User: The target is an Inovirus Gp2 family protein from Enterobacteriaceae.

Target sequence: MTHCHPTSTDAHLTGGDSLRKVLQQATDQYPRLVAFQLILPAVTQDTVLHFHDVVYQQVSGLAATRQLSGRPVPPTVLRWIWASPPGQTGRMLLLLNQDTFCHPRYDRPPDRCFETMKTLLRDAVSTLNDVRHHQPPEITVFRVDRTSPAQADAQYSRLRECALSLAPAATARSERISP

Starting nanobody binder, numbered sequentially along the chain: QVQLQESGGGLVAAGGSLRLSCAASGNISSIYLMGWYRQAPGKERELVASIFSRGSTIYADSVKGRFTISRDNAKNTVYLAMASLKPEDTAVYYCAAQALSGGIFIIDPQGPYDYWGQGTQVTVSS

Here is the predicted structure of the unmutated complex.
């Protein structure tokens, strides 16, 4: 929102403020949040959007298969944060509900589920014309499990640090705002 | 800057239909997601439907099968066709857009959205 003395440019959230809002929404929405960080070669906005479509379809397929096998499949929103400086490697963070593909009761420990998701993401990358002849991307997993409160703060801090590292250094913050 | 202008709201009887339009102008090449939100009195704003620039769509469960979002790229306009309207669909409907800004972009159908229209009232009478 704007300050008490609004300026003409304050109608939009800055990149850092938008990142914080997305992280908060995702963490609040899901008892167990998972995030996957990928590093990709330089790609266009169109390629990023195509990648999103492919992953959305694959996650939907995985969810449907799990539902047919009788597993609980709570819904998820796919949240994406992309930083793709011109001519440089892009960094992407995908955030979603862990429970959609890795139920806490039926899929313990969750490591196999995370490897399934990594494979899904690597397969999706292989469909992109820009990058299909490159090595598969490295994928880093972050979790925030609010049902384990002793660990949740540290988990959130690691995820937040990763997400904020994507923000451009030159944000439109010219003043400080107290908490 | 992106400007969004809604139209097509109004009063309709239950079971009826309406089509909302949202015309985008300004720096429209940066837009990758447009959507419709609604807010009934005393309730939180909620996602109704969204459409990516490439055509993929997302719907709230409460409107699936009744509402259709579509895009006319030549006119830079997104439409929400609403059928089988119910009194609980009564709300102010807002068009919203996510666009590339600041060297980073966020794809989140539930927000935050960078640009908002002023809203158009839809009232469904019983």
């Amino acid at each position: 929102m704007t300050h008490c003395h609004p300026t003409s440019t304050d109608a939009h959230l800055t990149g850092g403020d938008s990142l914080r809002k997305v992280l908060q929404q995702a963490t609040d929405q899901y008892p167990r949040l998972v995030a996957f960080q990928l590093i990709l070669p330089a790609v266009t906005q169109d390629t990023v959007l195509h990648f999103h479509d492919v992953v959305y379809q694959q996650v939907s397929g995985l969810a449907a298969t799990r539902q047919l096998s009788g597993r609980p499949v709570p819904p998820t929103v796919l949240r994406w944060i992309w930083a793709s400086p011109p001519g440089q490697t892009g960094r992407m963070l995908l955030l979603l509900n862990q429970d959609t593909f890795c139920h806490p009761r039926y899929d313990r420990p969750p490591d196999r589920c995370f490897e399934t998701m990594k494979t899904l993401l690597r397969d999706a990358v292989s469909t992109l014309n820009d990058v299909r002849h490159h090595q598969p991307p490295e994928i880093t997993v972050f979790r925030v499990d609010r049902t384990s409160p002793a660990q949740a703060d540290a988990q959130y801090s690691r995820l937040r640090e990763c997400a904020l590292s994507l923000a451009p250094a030159a944000t439109a913050r010219s003043e400080r705002i107290s908490p | 800057q992106v400007q969004l202008q809604e139209s097509g709201g109004g009063l309709v009887a239950a079971g009826g239909s309406l089509r909302l339009s949202c015309a985008a102008s300004g720096n429209i090449s940066s837009i990758y997601l447009m959507g419709w939100y609604r807010q009934a009195p005393g309730k939180e704003r909620e996602l109704v439907a969204s459409i990516f620039s490439r055509g993929s769509t997302i719907y709230a469960d409460s409107v699936k099968g009744r509402f259709t979002i579509s895009r006319d790229n030549a006119k830079n306009t997104v439409y929400l066709a609403m059928a089988s309207l119910k009194p609980e669909d009564t709300a102010v409907y807002y068009c919203a857009a996510q666009a590339l800004s600041g060297g980073i972009f966020i794809i989140d159908p539930q927000g935050p959205y960078d640009y908002w229209g002023q809203g158009t009232q839809v009232t469904v009478s019983s």

Advisor: All structures and outcomes here are computed by a structural model, and none has been verified by measurement.

User: What happens to binding when the binder carries p.Ile31Leu/p.Ile107Trp?

Advisor: Binding is predicted to deteriorate sharply, so the starting design remains the baseline. There, Ile31 in CDR1 only grazes target Gln45, while Ile107 in CDR3 rests against target His52 and Trp80 and makes a backbone hydrogen bond with Trp80. The variant has no reliable pose. Tryptophan may be too large for that space, but either mutation could be responsible.

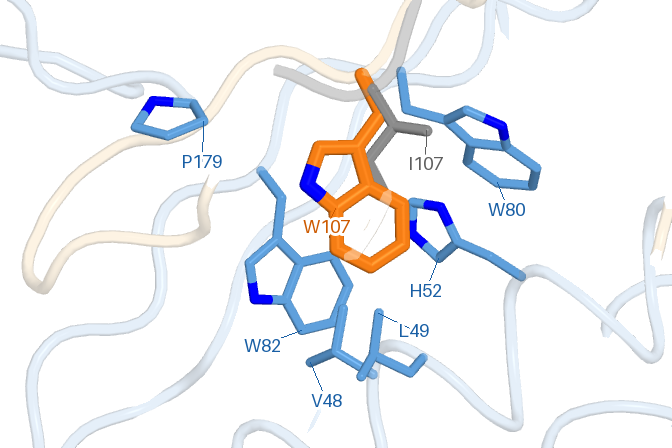
Binder p.Ile107Trp near target His52, Trp80 and Trp82, with the old side chain gray, the new one orange and target residues blue. Each close-up shows one of several predicted models, with close polar atoms joined by dashes; some don't hold up in repeat predictions, and the text doesn't count them.

User: How does p.Leu100Met/p.Gln110Glu alter recognition of the target?

Advisor: Predicted recognition improves, and this variant becomes the baseline. In CDR3, Leu100 hardly reaches target Gln45, whereas the longer, flexible methionine lies against Gln45, Val48 and Leu49. Glu110 turns a hydrogen bond with target Arg79 into a salt bridge and also touches Val77. Elsewhere, binder Ser29 gains a backbone hydrogen bond to target Gln45, and binder Ser56 loses its bond to target Asp53. Better packing and charge pairing may both contribute.

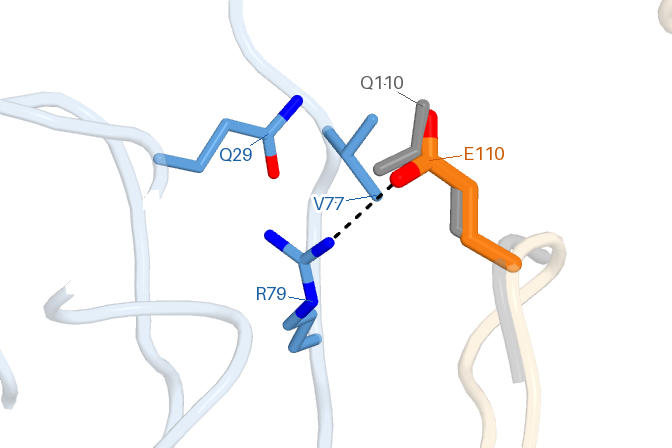
Binder p.Gln110Glu beside target Gln29, Val77 and Arg79.

User: Does p.Gly102Ser/p.Asp108Tyr bring stronger binding than the baseline?

Advisor: No, predicted binding weakens greatly, and the baseline stands. In CDR3, Gly102 skims target Ser84 and Pro85, and Asp108 forms a salt bridge with target Arg79. No convincing complex emerges for the variant. Serine could restrict a turn that needs glycine's flexibility, or tyrosine could crowd a spot suited to a short polar side chain.

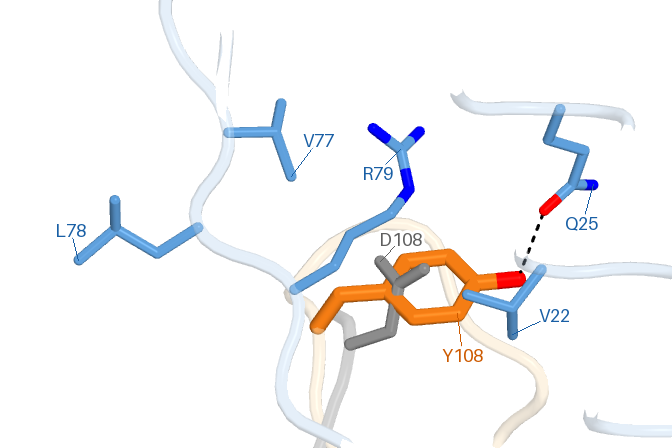
Binder p.Asp108Tyr among target Val22, Gln25 and Arg79.

User: In your view, does p.Ser53Asp/p.Pro109Trp make the binder stick better?

Advisor: No, it is expected to bind much worse, and neither mutation is kept. Binder Ser53, in CDR2, lightly touches target Leu49, and Pro109, in CDR3, sits against target Val77. The variant's placement is uncertain. A charge beside leucine could be costly, as could trading a loop-stiffening proline for a large ring.

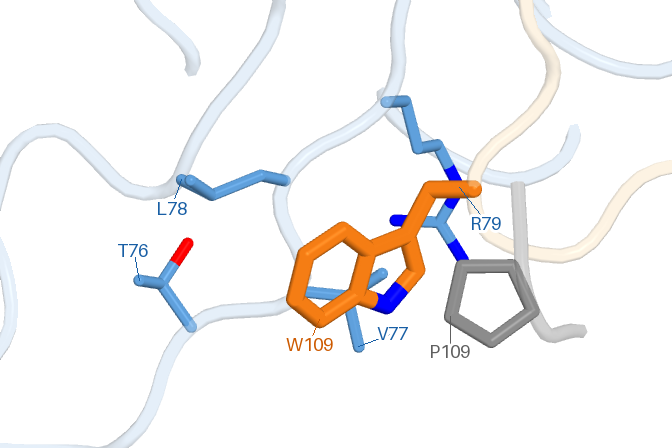
Binder p.Pro109Trp, overlaid on the baseline pose, near target Val77 and Arg79.

User: Does p.Tyr32Phe make the binder stickier?

Advisor: No, it is predicted to be about equally sticky, so Tyr32 stays. Both rings lean on target Leu49 from CDR1. Only the hydroxyl is removed, which suggests that it adds little to this hydrophobic contact.

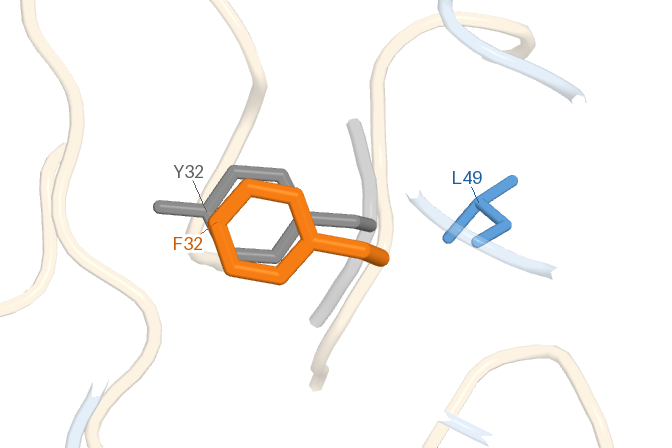
Binder p.Tyr32Phe next to target Leu49.

User: What happens to binding with p.Ser29Asn/p.Ser53Leu?

Advisor: Binding probably deteriorates in the model, and the baseline is unchanged. Asn29 in CDR1 keeps serine's backbone hydrogen bond to target Gln45. Leu53 makes fuller contact with target Leu49 than serine does, and binder Ile106 gains contact with target Leu19. These contacts do not explain the decline.

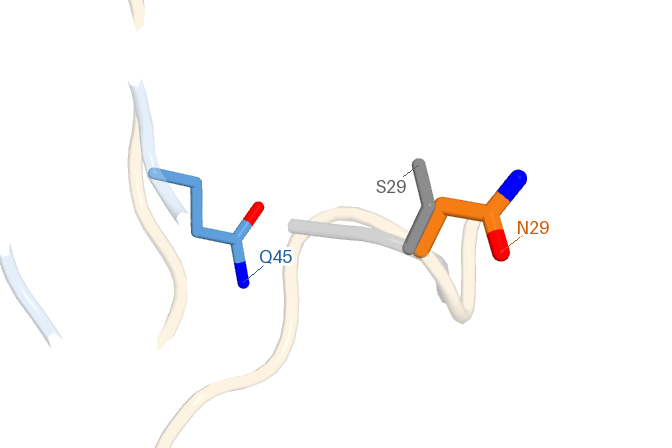
Binder p.Ser29Asn next to target Gln45.

User: How does p.Phe52Asn/p.Ile107Tyr alter recognition?

Advisor: Predicted recognition is essentially unchanged, and the pair is not adopted. In CDR2, Phe52 lies against target His52, which the smaller asparagine scarcely reaches. Tyr107 keeps isoleucine's contacts with target His52 and Trp80, including the backbone bond, but loses Trp82. The pose shifts: binder Met100 and Phe105 leave target Val48, while Phe105 picks up target Gln45 and Trp80, and binder Ile106 picks up target Leu19. Gains and losses may cancel, and an aromatic ring appears tolerable at 107 in this combination.

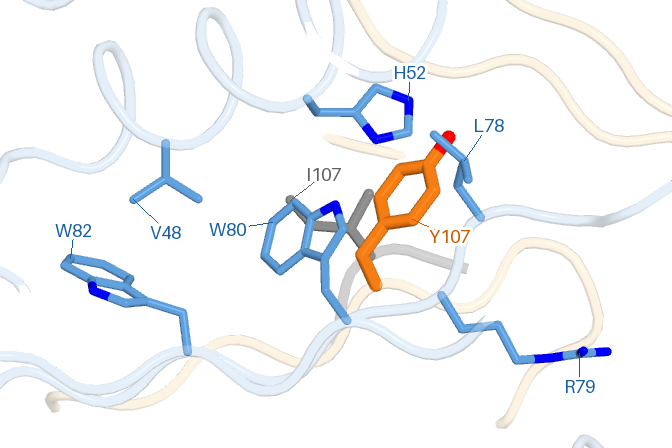
Binder p.Ile107Tyr among target His52, Trp80 and Trp82.

User: Does p.Tyr32Ile bring stronger binding than the baseline?

Advisor: Yes, stronger binding is predicted, making this the new baseline. Tyrosine contacts target Leu49, while isoleucine reaches both Val48 and Leu49. Binder Met100 also gains target Val43 and Thr44, though binder Ile104 loses target Ala83. This mutation stands alone, so it earns the credit. Since phenylalanine makes no difference, a compact, branched side chain seems to fit this hydrophobic helix face better than a flat ring.

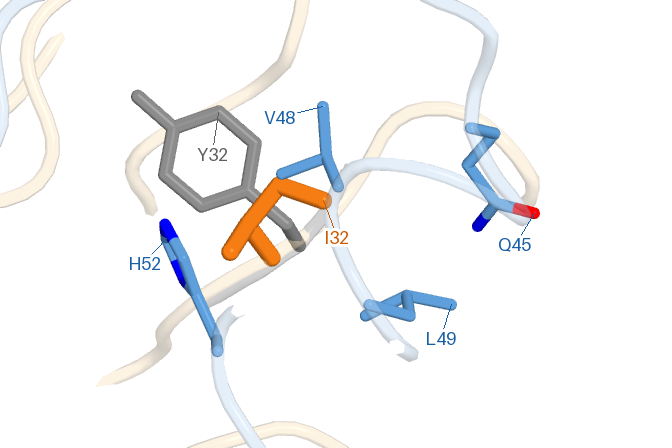
Binder p.Tyr32Ile beside target Val48, Leu49 and His52.

User: Would you expect p.Gly102Met/p.Gly103Leu to make the binder stick better?

Advisor: No, modelled binding is worse, so both CDR3 glycines stay. Met102, like glycine, only brushes target Ser84, Pro85 and Pro86, and Leu103 retains the backbone hydrogen bond with target Ser84. The larger side chains add no packing and may strain the turn.

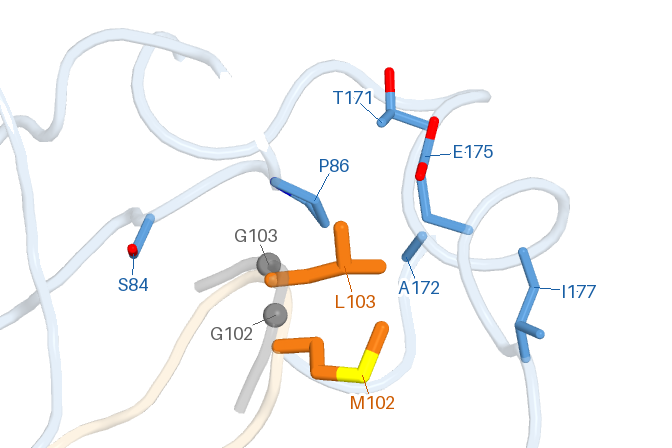
Binder p.Gly102Met/p.Gly103Leu near target Ser84 and Pro86.

User: Does p.Met100Leu/p.Ser101Thr make the binder stickier?

Advisor: No, it is predicted to be far less sticky, and the baseline holds. Binder Met100 spans target Val43, Thr44, Gln45 and Val48; leucine gives up the first two and adds Leu49. Thr101 loses serine's faint contact with target Ser84. Methionine's reach may matter, or threonine's branching may disturb CDR3, but the effects cannot be separated.

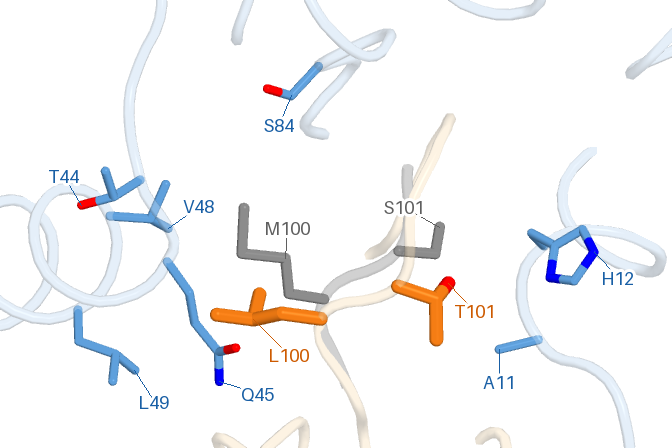
Binder p.Met100Leu/p.Ser101Thr near target Thr44, Gln45, Val48, Leu49 and Ser84.

User: What happens to binding with p.Gly103Arg/p.Gly111Arg?

Advisor: Binding is expected to deteriorate, and the variant is set aside. Arg103 preserves the backbone bond with target Ser84. Further along CDR3, Gly111 grazes target Val22 and Gln25, but arginine finds no stable partner. The pose moves, separating binder Met100 from target Val43 and Thr44, and binder Pro112 from target Ser18. The loop may seat less well without its glycines.

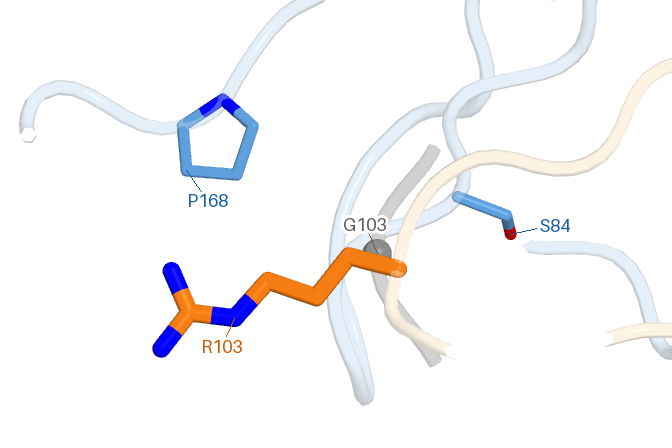
Binder p.Gly103Arg near target Ser84 and Pro168.

User: How does p.Gly102Ser/p.Ile104Arg alter recognition?

Advisor: Predicted recognition worsens greatly, leaving the baseline in place. Binder Gly102 lies lightly against target Ser84 through Pro86, and Ile104 in CDR3 contacts target Ala167. The model cannot place the variant with confidence. Arginine would bring a charge into a largely hydrophobic area, although Ser102 is also suspect, appearing in a second variant without a clear pose.

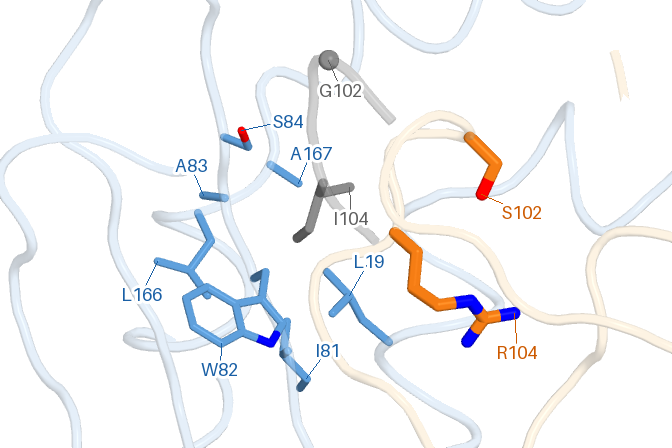
Binder p.Gly102Ser/p.Ile104Arg, overlaid on the baseline pose, near target Leu19, Ala83, Ser84 and Ala167.

User: Does p.Ser56Thr/p.Ile107Pro bring stronger binding than the baseline?

Advisor: No, computed binding weakens severely, and neither mutation carries forward. Binder Ser56, in CDR2, touches target Tyr56, while Ile107 contacts target His52 and pairs its backbone with target Trp80. No dependable pose remains. Proline lacks an amide hydrogen and fits poorly in strands, so it plausibly breaks that pairing, though threonine may contribute.

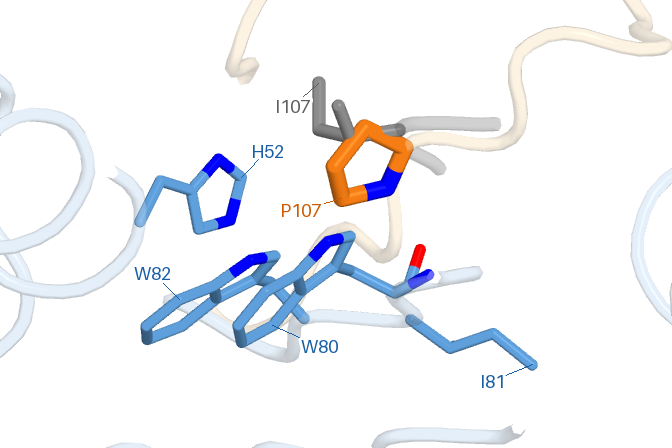
Binder p.Ile107Pro, overlaid on the baseline pose, beside target His52, Trp80 and Trp82.

User: Do you think p.Ser56Asp/p.Asp108Ile makes the binder stick better?

Advisor: No, predicted binding is much worse, with no trustworthy pose, so the baseline stays. Aspartate adds a charge where binder Ser56 meets target Tyr56, not far from the acidic target Asp53. Isoleucine at 108 can offer target Arg79 neither aspartate's salt bridge nor a side-chain hydrogen bond. Either could be damaging.

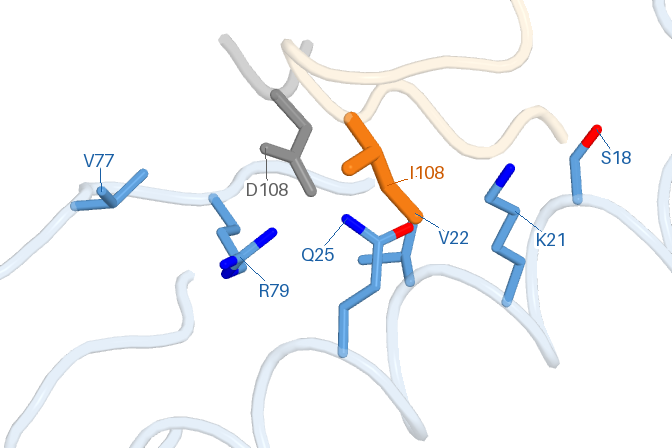
Binder p.Asp108Ile, overlaid on the baseline pose, among target Val22, Gln25 and Arg79.

User: Does p.Ile31Leu/p.Ile107Gln make the binder stickier?

Advisor: No, it is modelled as far less sticky and is dropped. Leu31 loses isoleucine's slight contacts with target Gln45 and Leu49. Gln107 keeps the packing against target His52 and Trp80 and the backbone bond, even adding a hydrogen bond to His52. Contacts alone do not account for so large a fall. Burying a polar amide may be costly, but Leu31 also accompanies the poorly scoring Trp107 and could be at fault in both.

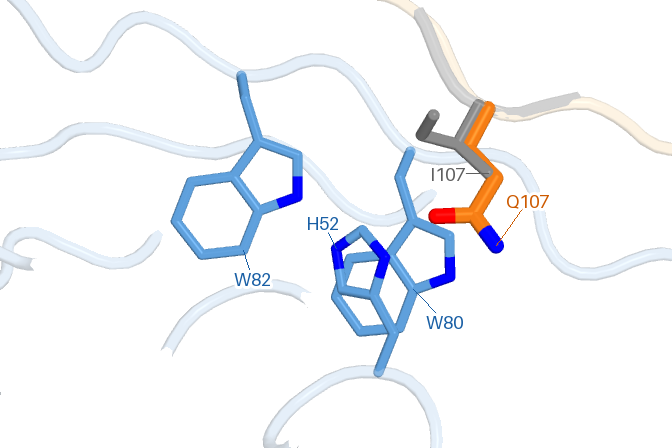
Binder p.Ile107Gln beside target His52, Trp80 and Trp82.

User: What happens to binding with p.Arg54Tyr/p.Asp108Ser?

Advisor: Binding is predicted to improve greatly, and this becomes the baseline. In CDR2, Arg54 lies against target Leu49 and His50; tyrosine instead nestles among target His52, Asp53, Tyr56 and Trp80, hydrogen bonding to Trp80. Ser108 replaces the salt bridge to target Arg79 with a hydrogen bond and adds contact with Val22.

The pose shifts too. Binder Ile32 moves from target Leu49 to His52, binder Ile58 reaches target Val77, and binder Met100 leaves target Val43. Binder Ser29 now bonds to target Gln45 through its side chain. Tyrosine's fit into an aromatic cluster is an attractive explanation, but neither mutation is tested alone. The salt bridge from 108 seems dispensable here, with a small polar replacement.

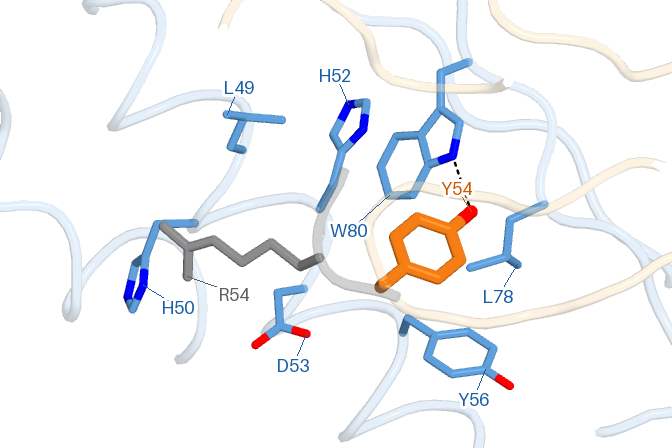
Binder p.Arg54Tyr among target His52, Asp53, Tyr56 and Trp80.

User: Which design is best overall?

Advisor: That last variant, which carries p.Tyr32Ile/p.Arg54Tyr/p.Leu100Met/p.Asp108Ser/p.Gln110Glu. It is predicted to bind far better than the starting design, with a confidently modelled interface.

Final sequence: QVQLQESGGGLVAAGGSLRLSCAASGNISSIILMGWYRQAPGKERELVASIFSYGSTIYADSVKGRFTISRDNAKNTVYLAMASLKPEDTAVYYCAAQAMSGGIFIISPEGPYDYWGQGTQVTVSS

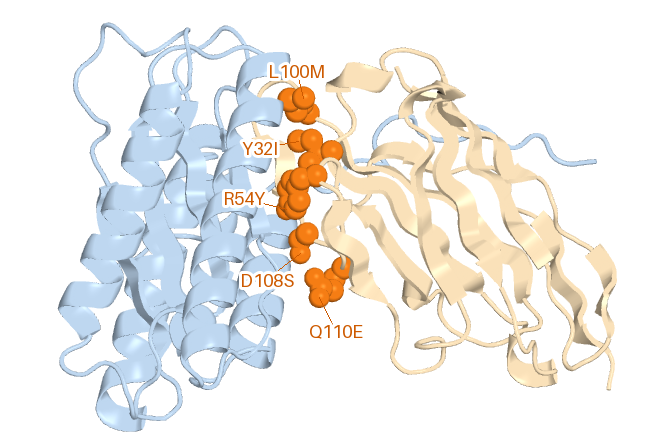
The whole final complex, with the target pale blue, the binder pale orange and side chains that differ from the start as orange spheres.

User: What does this target want from a binder?

Advisor: The predictions favor a CDR3 that pairs with the target's strand, with backbone bonds from binder Gly103, Phe105 and Ile107 to target Ser84, Trp82 and Trp80, respectively. Hydrophobic side chains accompany it: binder Ile104 against target Leu19, Ala83 and Leu166, Phe105 against target Trp82, and Ile106 against target Leu19, Val22 and Ile81.

Along the neighboring target helix, they favor a branched aliphatic residue at binder position 32, methionine at 100 reaching target Gln45, Val48 and Leu49, and tyrosine at 54 among target His52, Tyr56 and Trp80. Target Arg79 is best matched by a small polar residue at binder position 108 and glutamate at 110, with binder Pro109 resting on target Val77. Only Ile32 shows a predicted gain in isolation.

The predictions argue against replacing binder glycines 102, 103 and 111, and against a charge at 104, proline, glutamine or tryptophan at 107, bulky side chains at 108 or 109, and leucine at 31. Variants altering binder Ser53 or Ser56 also fare poorly. All these cautions come from paired mutations, so each remains tentative.